# Nanobody variants against a YjgF family protein

The target was a translation initiation inhibitor of the YjgF family, from Bacillota.

Target sequence: MNIFLKIGDSVPRDDCISEIVQLGDFVYLSGQTGRGTTFHEQCVTACYRVIDVLKDLDLRIDHIVKFTVYLTDISLKDQFISVFKNFVEAPYPAMTIVEVSALENDAMIEIEGIGVNTLRHEKSMQSSNCSDCDDQPTH

Starting nanobody, numbered sequentially along the chain: EVQLVESGGGLVQPGRSLTLSCAASGSTYSYYNMGWYRQAPGKQRELVAAILYLGTKYADSVKGRFTISRDNAKNSIYLQMNSLRPEDTALYYCARFLDLESEDVYWGQGTQVTVSS

The two are predicted to dock like this:
Amino acid sequence: MNIFLKIGDSVPRDDCISEIVQLGDFVYLSGQTGRGTTFHEQCVTACYRVIDVLKDLDLRIDHIVKFTVYLTDISLKDQFISVFKNFVEAPYPAMTIVEVSALENDAMIEIEGIGVNTLRHEKSMQSSNCSDCDDQPTH
Amino acid sequence: EVQLVESGGGLVQPGRSLTLSCAASGSTYSYYNMGWYRQAPGKQRELVAAILYLGTKYADSVKGRFTISRDNAKNSIYLQMNSLRPEDTALYYCARFLDLESEDVYWGQGTQVTVSS
Repeated sequence: MNIFLKIGDSVPRDDCISEIVQLGDFVYLSGQTGRGTTFHEQCVTACYRVIDVLKDLDLRIDHIVKFTVYLTDISLKDQFISVFKNFVEAPYPAMTIVEVSALENDAMIEIEGIGVNTLRHEKSMQSSNCSDCDDQPTH
Repeated sequence: EVQLVESGGGLVQPGRSLTLSCAASGSTYSYYNMGWYRQAPGKQRELVAAILYLGTKYADSVKGRFTISRDNAKNSIYLQMNSLRPEDTALYYCARFLDLESEDVYWGQGTQVTVSS
């Protein structure tokens, strides 16, 4: 048993799988699917699922450094990107988008990620120099 | 089940101010996108102001006069309406929605705002 593994509070879909784990500063997000009958609805809700699971460790979506996106139809890539841009700002994460033959529960999209928890560094920088604080688009 | 409860509507004179409130309750975890829509008699429901995951949006007709805000601790949003005009008369709806392009919207019952002399 790895006693240094932090896990999120989100209810796991399987007894042997965590939705999110952290070891050291590294964060690993299990693949997230959305809901809805259209690809657009699934994209938006999958992005919200990523955000909700990250909140289990007080993390933001900009703590994810690398996304991997699985689509059942790669021709829909640009539609996914048009949704994703509403959740991120520069500097942008790395991303791989691939087609797969099937996803769990007949999903059209699944999003996984690897991140770095930088919260301690961020708080140290904020408390040491408030005169240079920019309004963060945390919202 | 999500419930949205609006308050703050009423009859006011042109040039005056009102603040609308909307309290969200229910079993749902998150209210990422919330906003205010309005519908005047004989017109389509239109967006007034929204708080989105990234940023806020205002209808051009209210920009500079209306301000939307959120209090996450109270699960509430507010619409400060200043310099009210007769054309602002409408039934104002609080909404929670997936995004601006989706039909997946939860509506409140609405609160009437009437601006007249």

Every structure and effect on binding described here was computed, not measured in an experiment.

## The binder's CDR1 and CDR2 loops

Due to Y32→L in CDR1, the predicted interaction was weakened. The binder's Y32 had rested against target residues Y48, I51 and K55 and hydrogen-bonded to D52 and K55. A leucine side chain cannot make those bonds, but the variant had no reliable placement, so the cause was uncertain. The starting design remained the current lead.

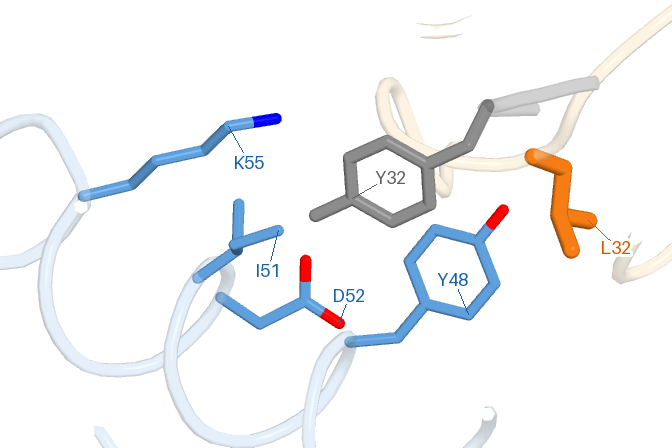
Y32→L laid onto the earlier pose, with the old side chain gray, the new one orange, and target Y48, I51, D52 and K55 blue. These views use one predicted model apiece and draw its polar contacts as dashes; the discussion ignores those that don't recur across predictions.

L54→R in CDR2 was expected to weaken binding. The leucine had lain against target N86, F87, V88 and E89, where a helix gives way to a loop. Arginine may have suited this partly hydrophobic patch less well, though its contacts could not be established.

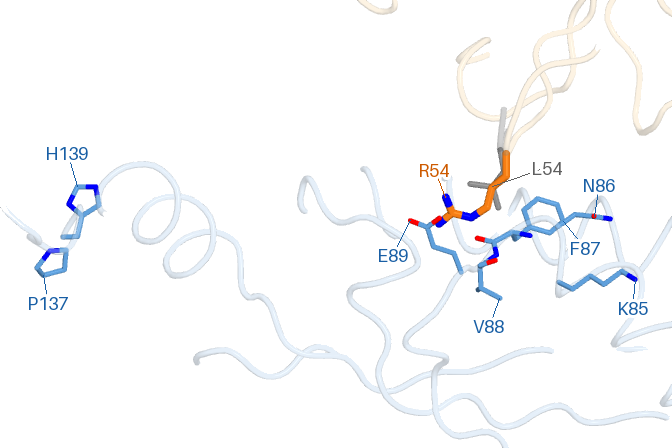
L54→R beside target K85, N86, F87, V88 and E89.

Predicted affinity after Y53→V was sharply reduced. The binder's Y53 had reached a hydrophobic cluster formed by target I51, I61 and F87. No dependable pose emerged, but valine was probably too short to replace the ring.

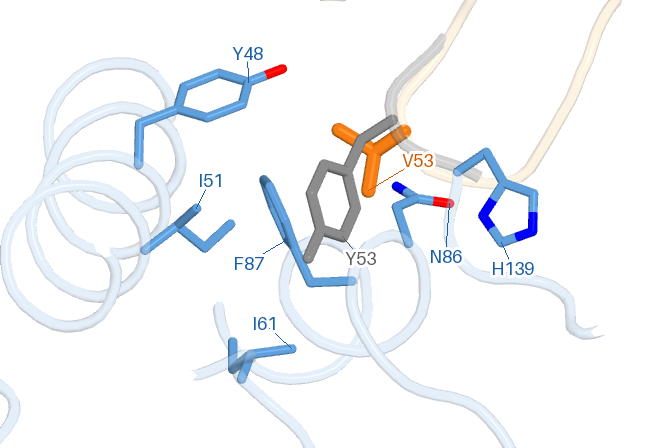
Y53→V laid onto the earlier pose, near target I51, I61 and F87.

Against the target, the Y53→M variant was predicted to perform far worse than the current lead. Its placement was also uncertain. Methionine is hydrophobic and longer than valine, so the result suggested that the cluster needed a ring's breadth as well as its reach.

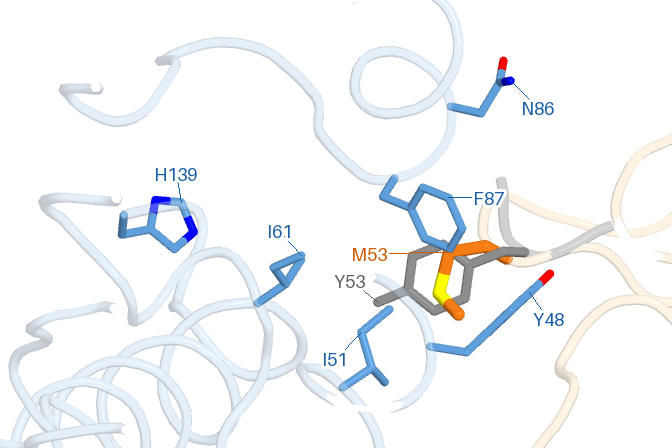
Y53→M among target Y48, I51, I61 and F87.

## The edge of CDR3

The computed outcome of S102→R was a large loss of target engagement. The binder's S102 had made no lasting contact, and the variant could not be placed reliably, so the contacts did not explain the drop.

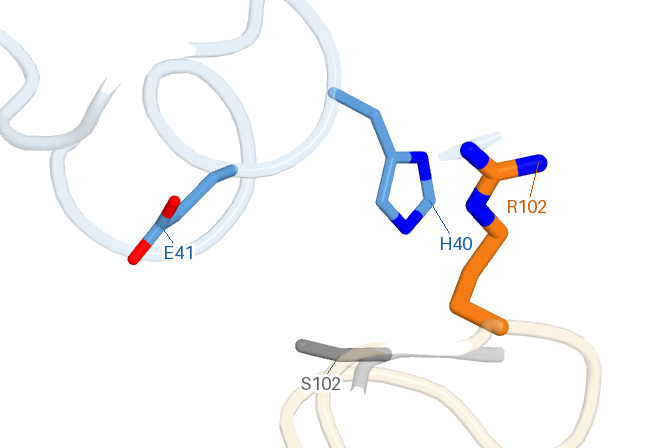
S102→R with target H40 and E41.

## Binder positions 54 and 29

Due to L54→M, the modelled interaction was badly undermined. Methionine kept the hydrophobic character, which hinted that leucine's branched shape mattered against target F87 and V88. There was no trustworthy pose to confirm this.

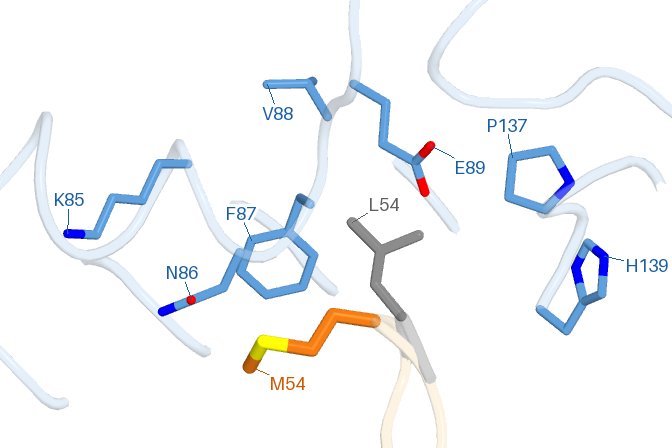
L54→M laid onto the earlier pose, beside target N86, F87, V88 and E89.

Y29→F in CDR1 was expected to weaken binding. The binder's Y29 had only grazed target D52, and the mutation removed just its hydroxyl. With the new arrangement unresolved, that faint contact offered little explanation.

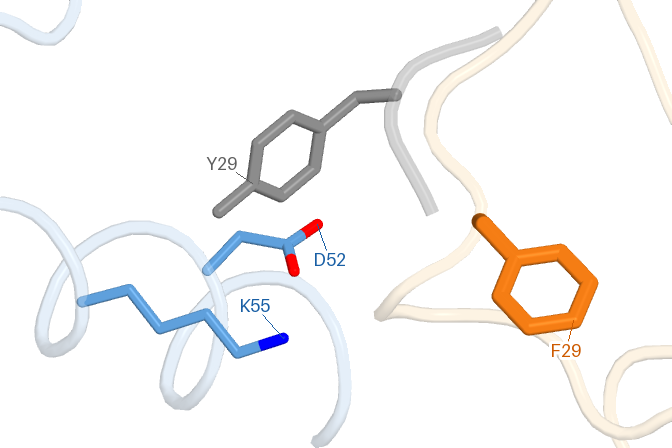
Y29→F laid onto the earlier pose, near target D52 and K55.

Predicted affinity after L54→D fell steeply. The variant's binding geometry was unclear, but a short, charged side chain would plausibly cover target F87 and V88 poorly and might be repelled by E89. The starting design was still the current lead.

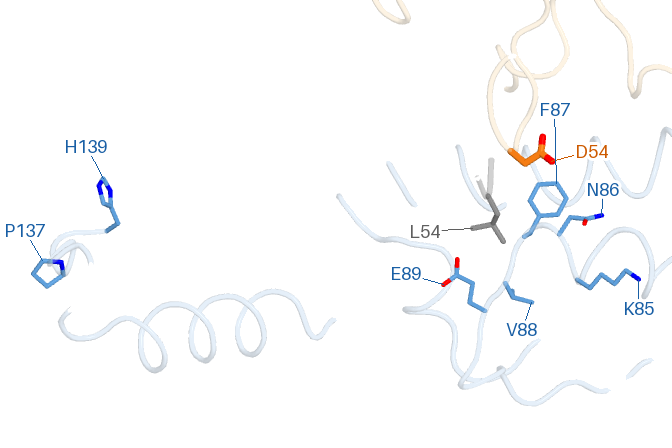
L54→D beside target N86, F87, V88 and E89.

## CDR1 along the target helix

The Y32→M variant was predicted to perform better than the current lead, and replaced it. The tyrosine's packing and hydrogen bonds were gone, and M32 only brushed target Y48. Nearby, however, the binder's S30 gained a backbone hydrogen bond to target D52 and packing against K55.

The benefit therefore seemed indirect, with CDR1 settling differently along the helix. Removing the tyrosine was not enough, since leucine had fared worse here. Perhaps the flexible, unbranched methionine allowed an arrangement that leucine did not.

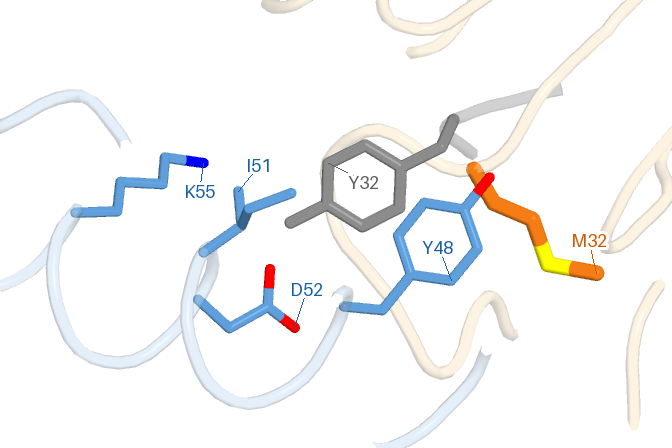
Y32→M with target Y48, I51, D52 and K55.

## CDR2 at the helix-to-loop junction

The predicted outcome of L54→R, this time alongside M32, was a loss of engagement. Arginine hydrogen-bonded to the backbone of target K85 and V88 and kept contact with V88 and E89. But leucine's packing against N86 and F87 disappeared, and the binder's Y53 lost touch with target I61. The new hydrogen bonds apparently did not repay the lost packing.

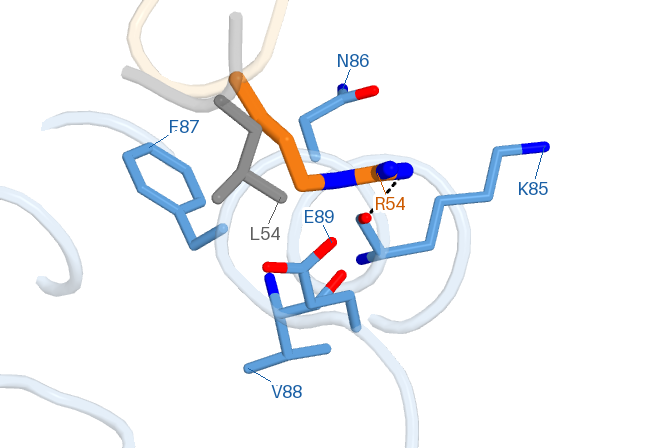
L54→R in the M32 design, beside target K85, N86, F87, V88 and E89.

## Around target Y48, I51 and K55

Due to Y29→S, the computed interaction was greatly weakened. In the current lead, the binder's Y29 lay against target T45 and Y48, a more substantial role than it had at the start. The variant gave no clear pose, but serine was likely too small to cover that surface.

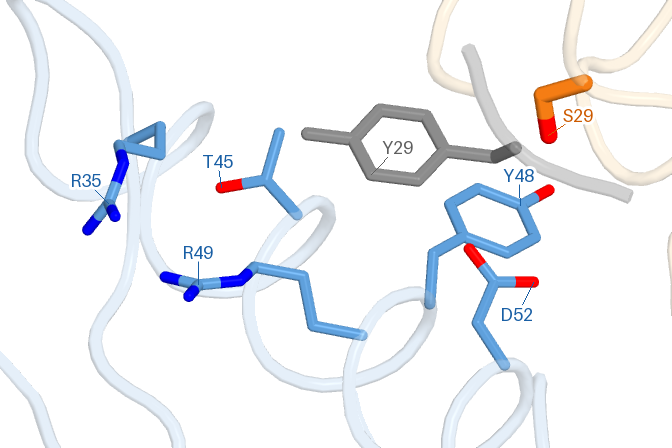
Y29→S near target T45, Y48, R49 and D52.

S30→R was expected to weaken binding severely. The binder's S30 had bonded to target D52 through both backbone and side chain, and had hydrogen-bonded to and rested against K55. Arginine could not be positioned with confidence. Although it can pair with aspartate, its bulk may have disrupted this close fit, and K55 may have repelled its charge.

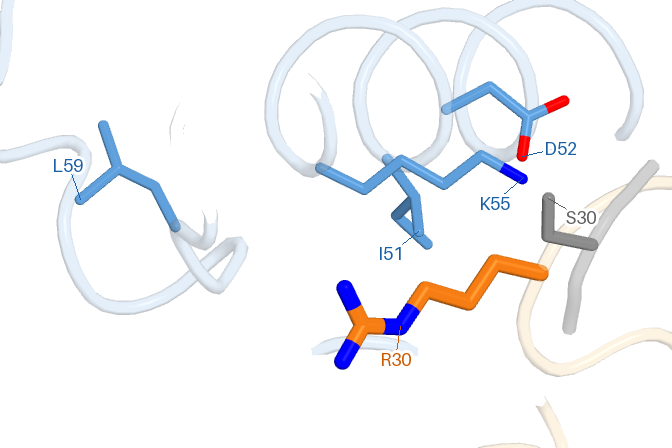
S30→R near target I51, D52 and K55.

Modelled affinity after Y53→L was much reduced, and the complex was poorly defined. Like valine and methionine, leucine offered hydrophobicity without a ring, strengthening the inference that target I51, I61 and F87 favored a broad aromatic partner.

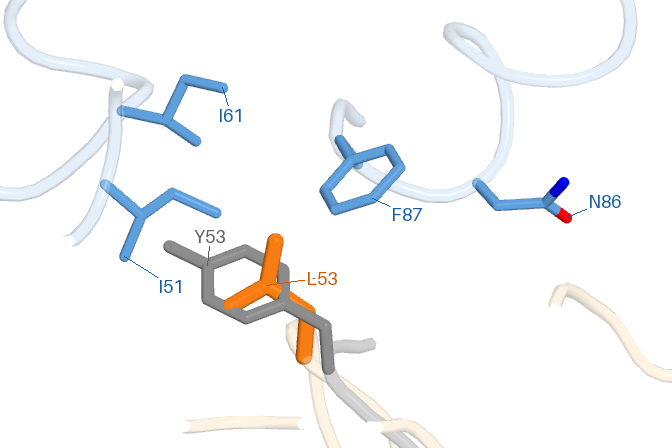
Y53→L among target I51, I61, N86 and F87.

Against the target, the Y31→E variant was predicted to outperform the current lead. The binder's Y31 had leaned on target I51 and K55. Glutamate preserved both contacts and added a salt bridge to K55, while the binder's Y29 gained packing against target R49. Glutamate probably suited this spot because its methylene groups could lie against the helix while its carboxylate met the lysine's positive charge. Y31→E/Y32→M became the current lead.

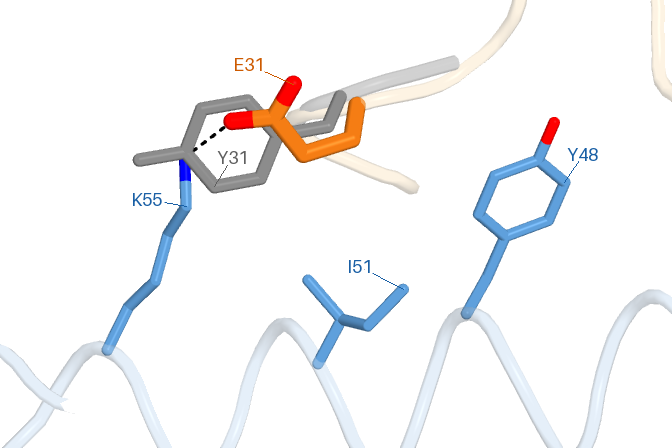
Y31→E with target Y48, I51 and K55.

## Binder positions 54 and 33

The computed outcome of L54→Y was a large loss of engagement. Leucine had still been covering target N86 through E89, and the tyrosine variant found no convincing placement. Its rigid ring may have been the wrong shape for a site where flexible and charged replacements had also done worse.

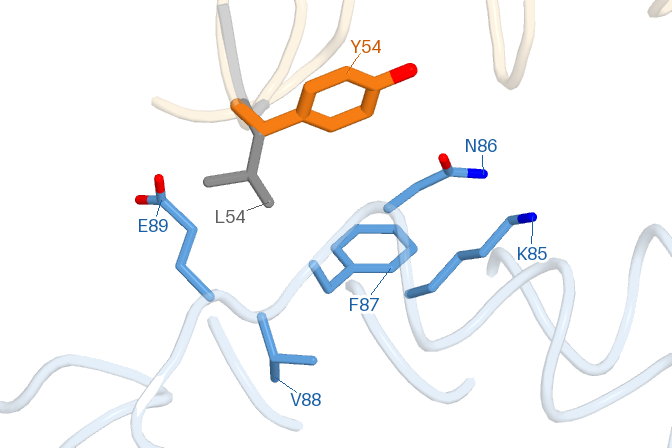
L54→Y laid onto the earlier pose, beside target N86, F87, V88 and E89.

Due to N33→A in CDR1, the predicted interaction was reinforced. The binder's N33 had hydrogen-bonded to target Y48, and A33 bonded to the same residue through its backbone. In CDR3, E101 also gained contact with target H40. The smaller side chain may have let the binder settle more closely while leaving Y48 a bonding partner. The mutation was kept.

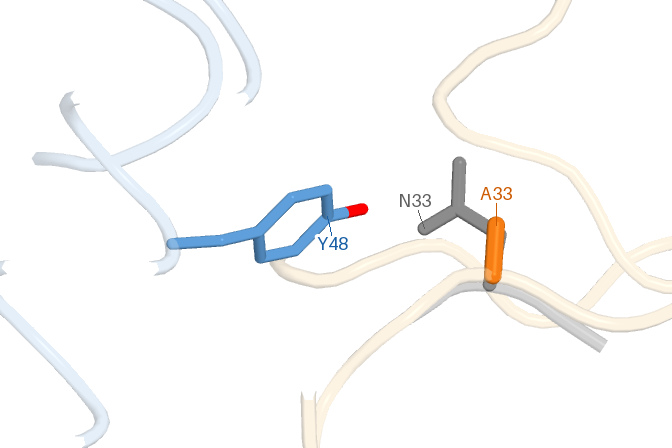
N33→A beside target Y48.

## The whole interface

The best design overall was Y31→E/Y32→M/N33→A. It was predicted to bind far better than the starting nanobody, and its interface was modelled with confidence.

Final sequence: EVQLVESGGGLVQPGRSLTLSCAASGSTYSEMAMGWYRQAPGKQRELVAAILYLGTKYADSVKGRFTISRDNAKNSIYLQMNSLRPEDTALYYCARFLDLESEDVYWGQGTQVTVSS

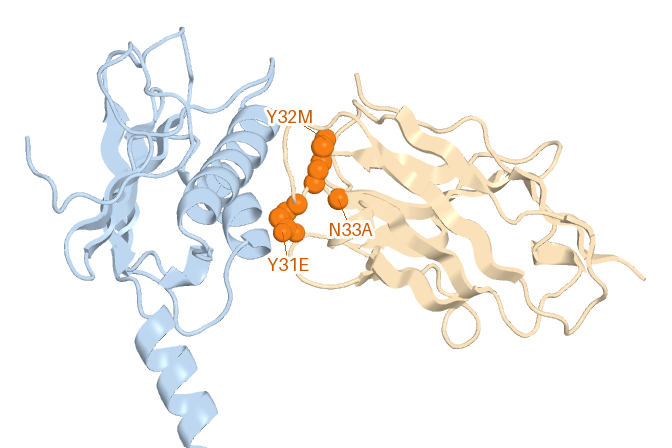
The final complex, with the target pale blue, the binder pale orange, and the side chains of Y31→E/Y32→M/N33→A as orange spheres.

Along the target helix from T45 to K55, the predictions favored a closely fitted CDR1. That meant tyrosine at binder position 29 against T45, Y48 and R49, a small hydrogen-bonding serine at 30 for D52 and K55, and an acidic side chain at 31 to pair with K55. Methionine at 32 and alanine at 33 seemed to help mainly by letting other contacts form.

In CDR2, they favored an aromatic ring at 53 for target I51, I61 and F87, and leucine at 54 for target N86 through E89. CDR3 completed the interface, with L98 against target E41, V44, T45 and Y48, and D99 and E101 at target H40, although no substitutions tested those binder positions.

The predictions argued against replacing the binder's Y53 with an aliphatic residue, exchanging L54 for a charged, aromatic or unbranched one, trimming Y29, putting leucine at 32, or introducing arginine at 30 or 102. Extra polar contacts were favored when they preserved the existing packing, as with E31, and disfavored when they came at its expense, as with R54.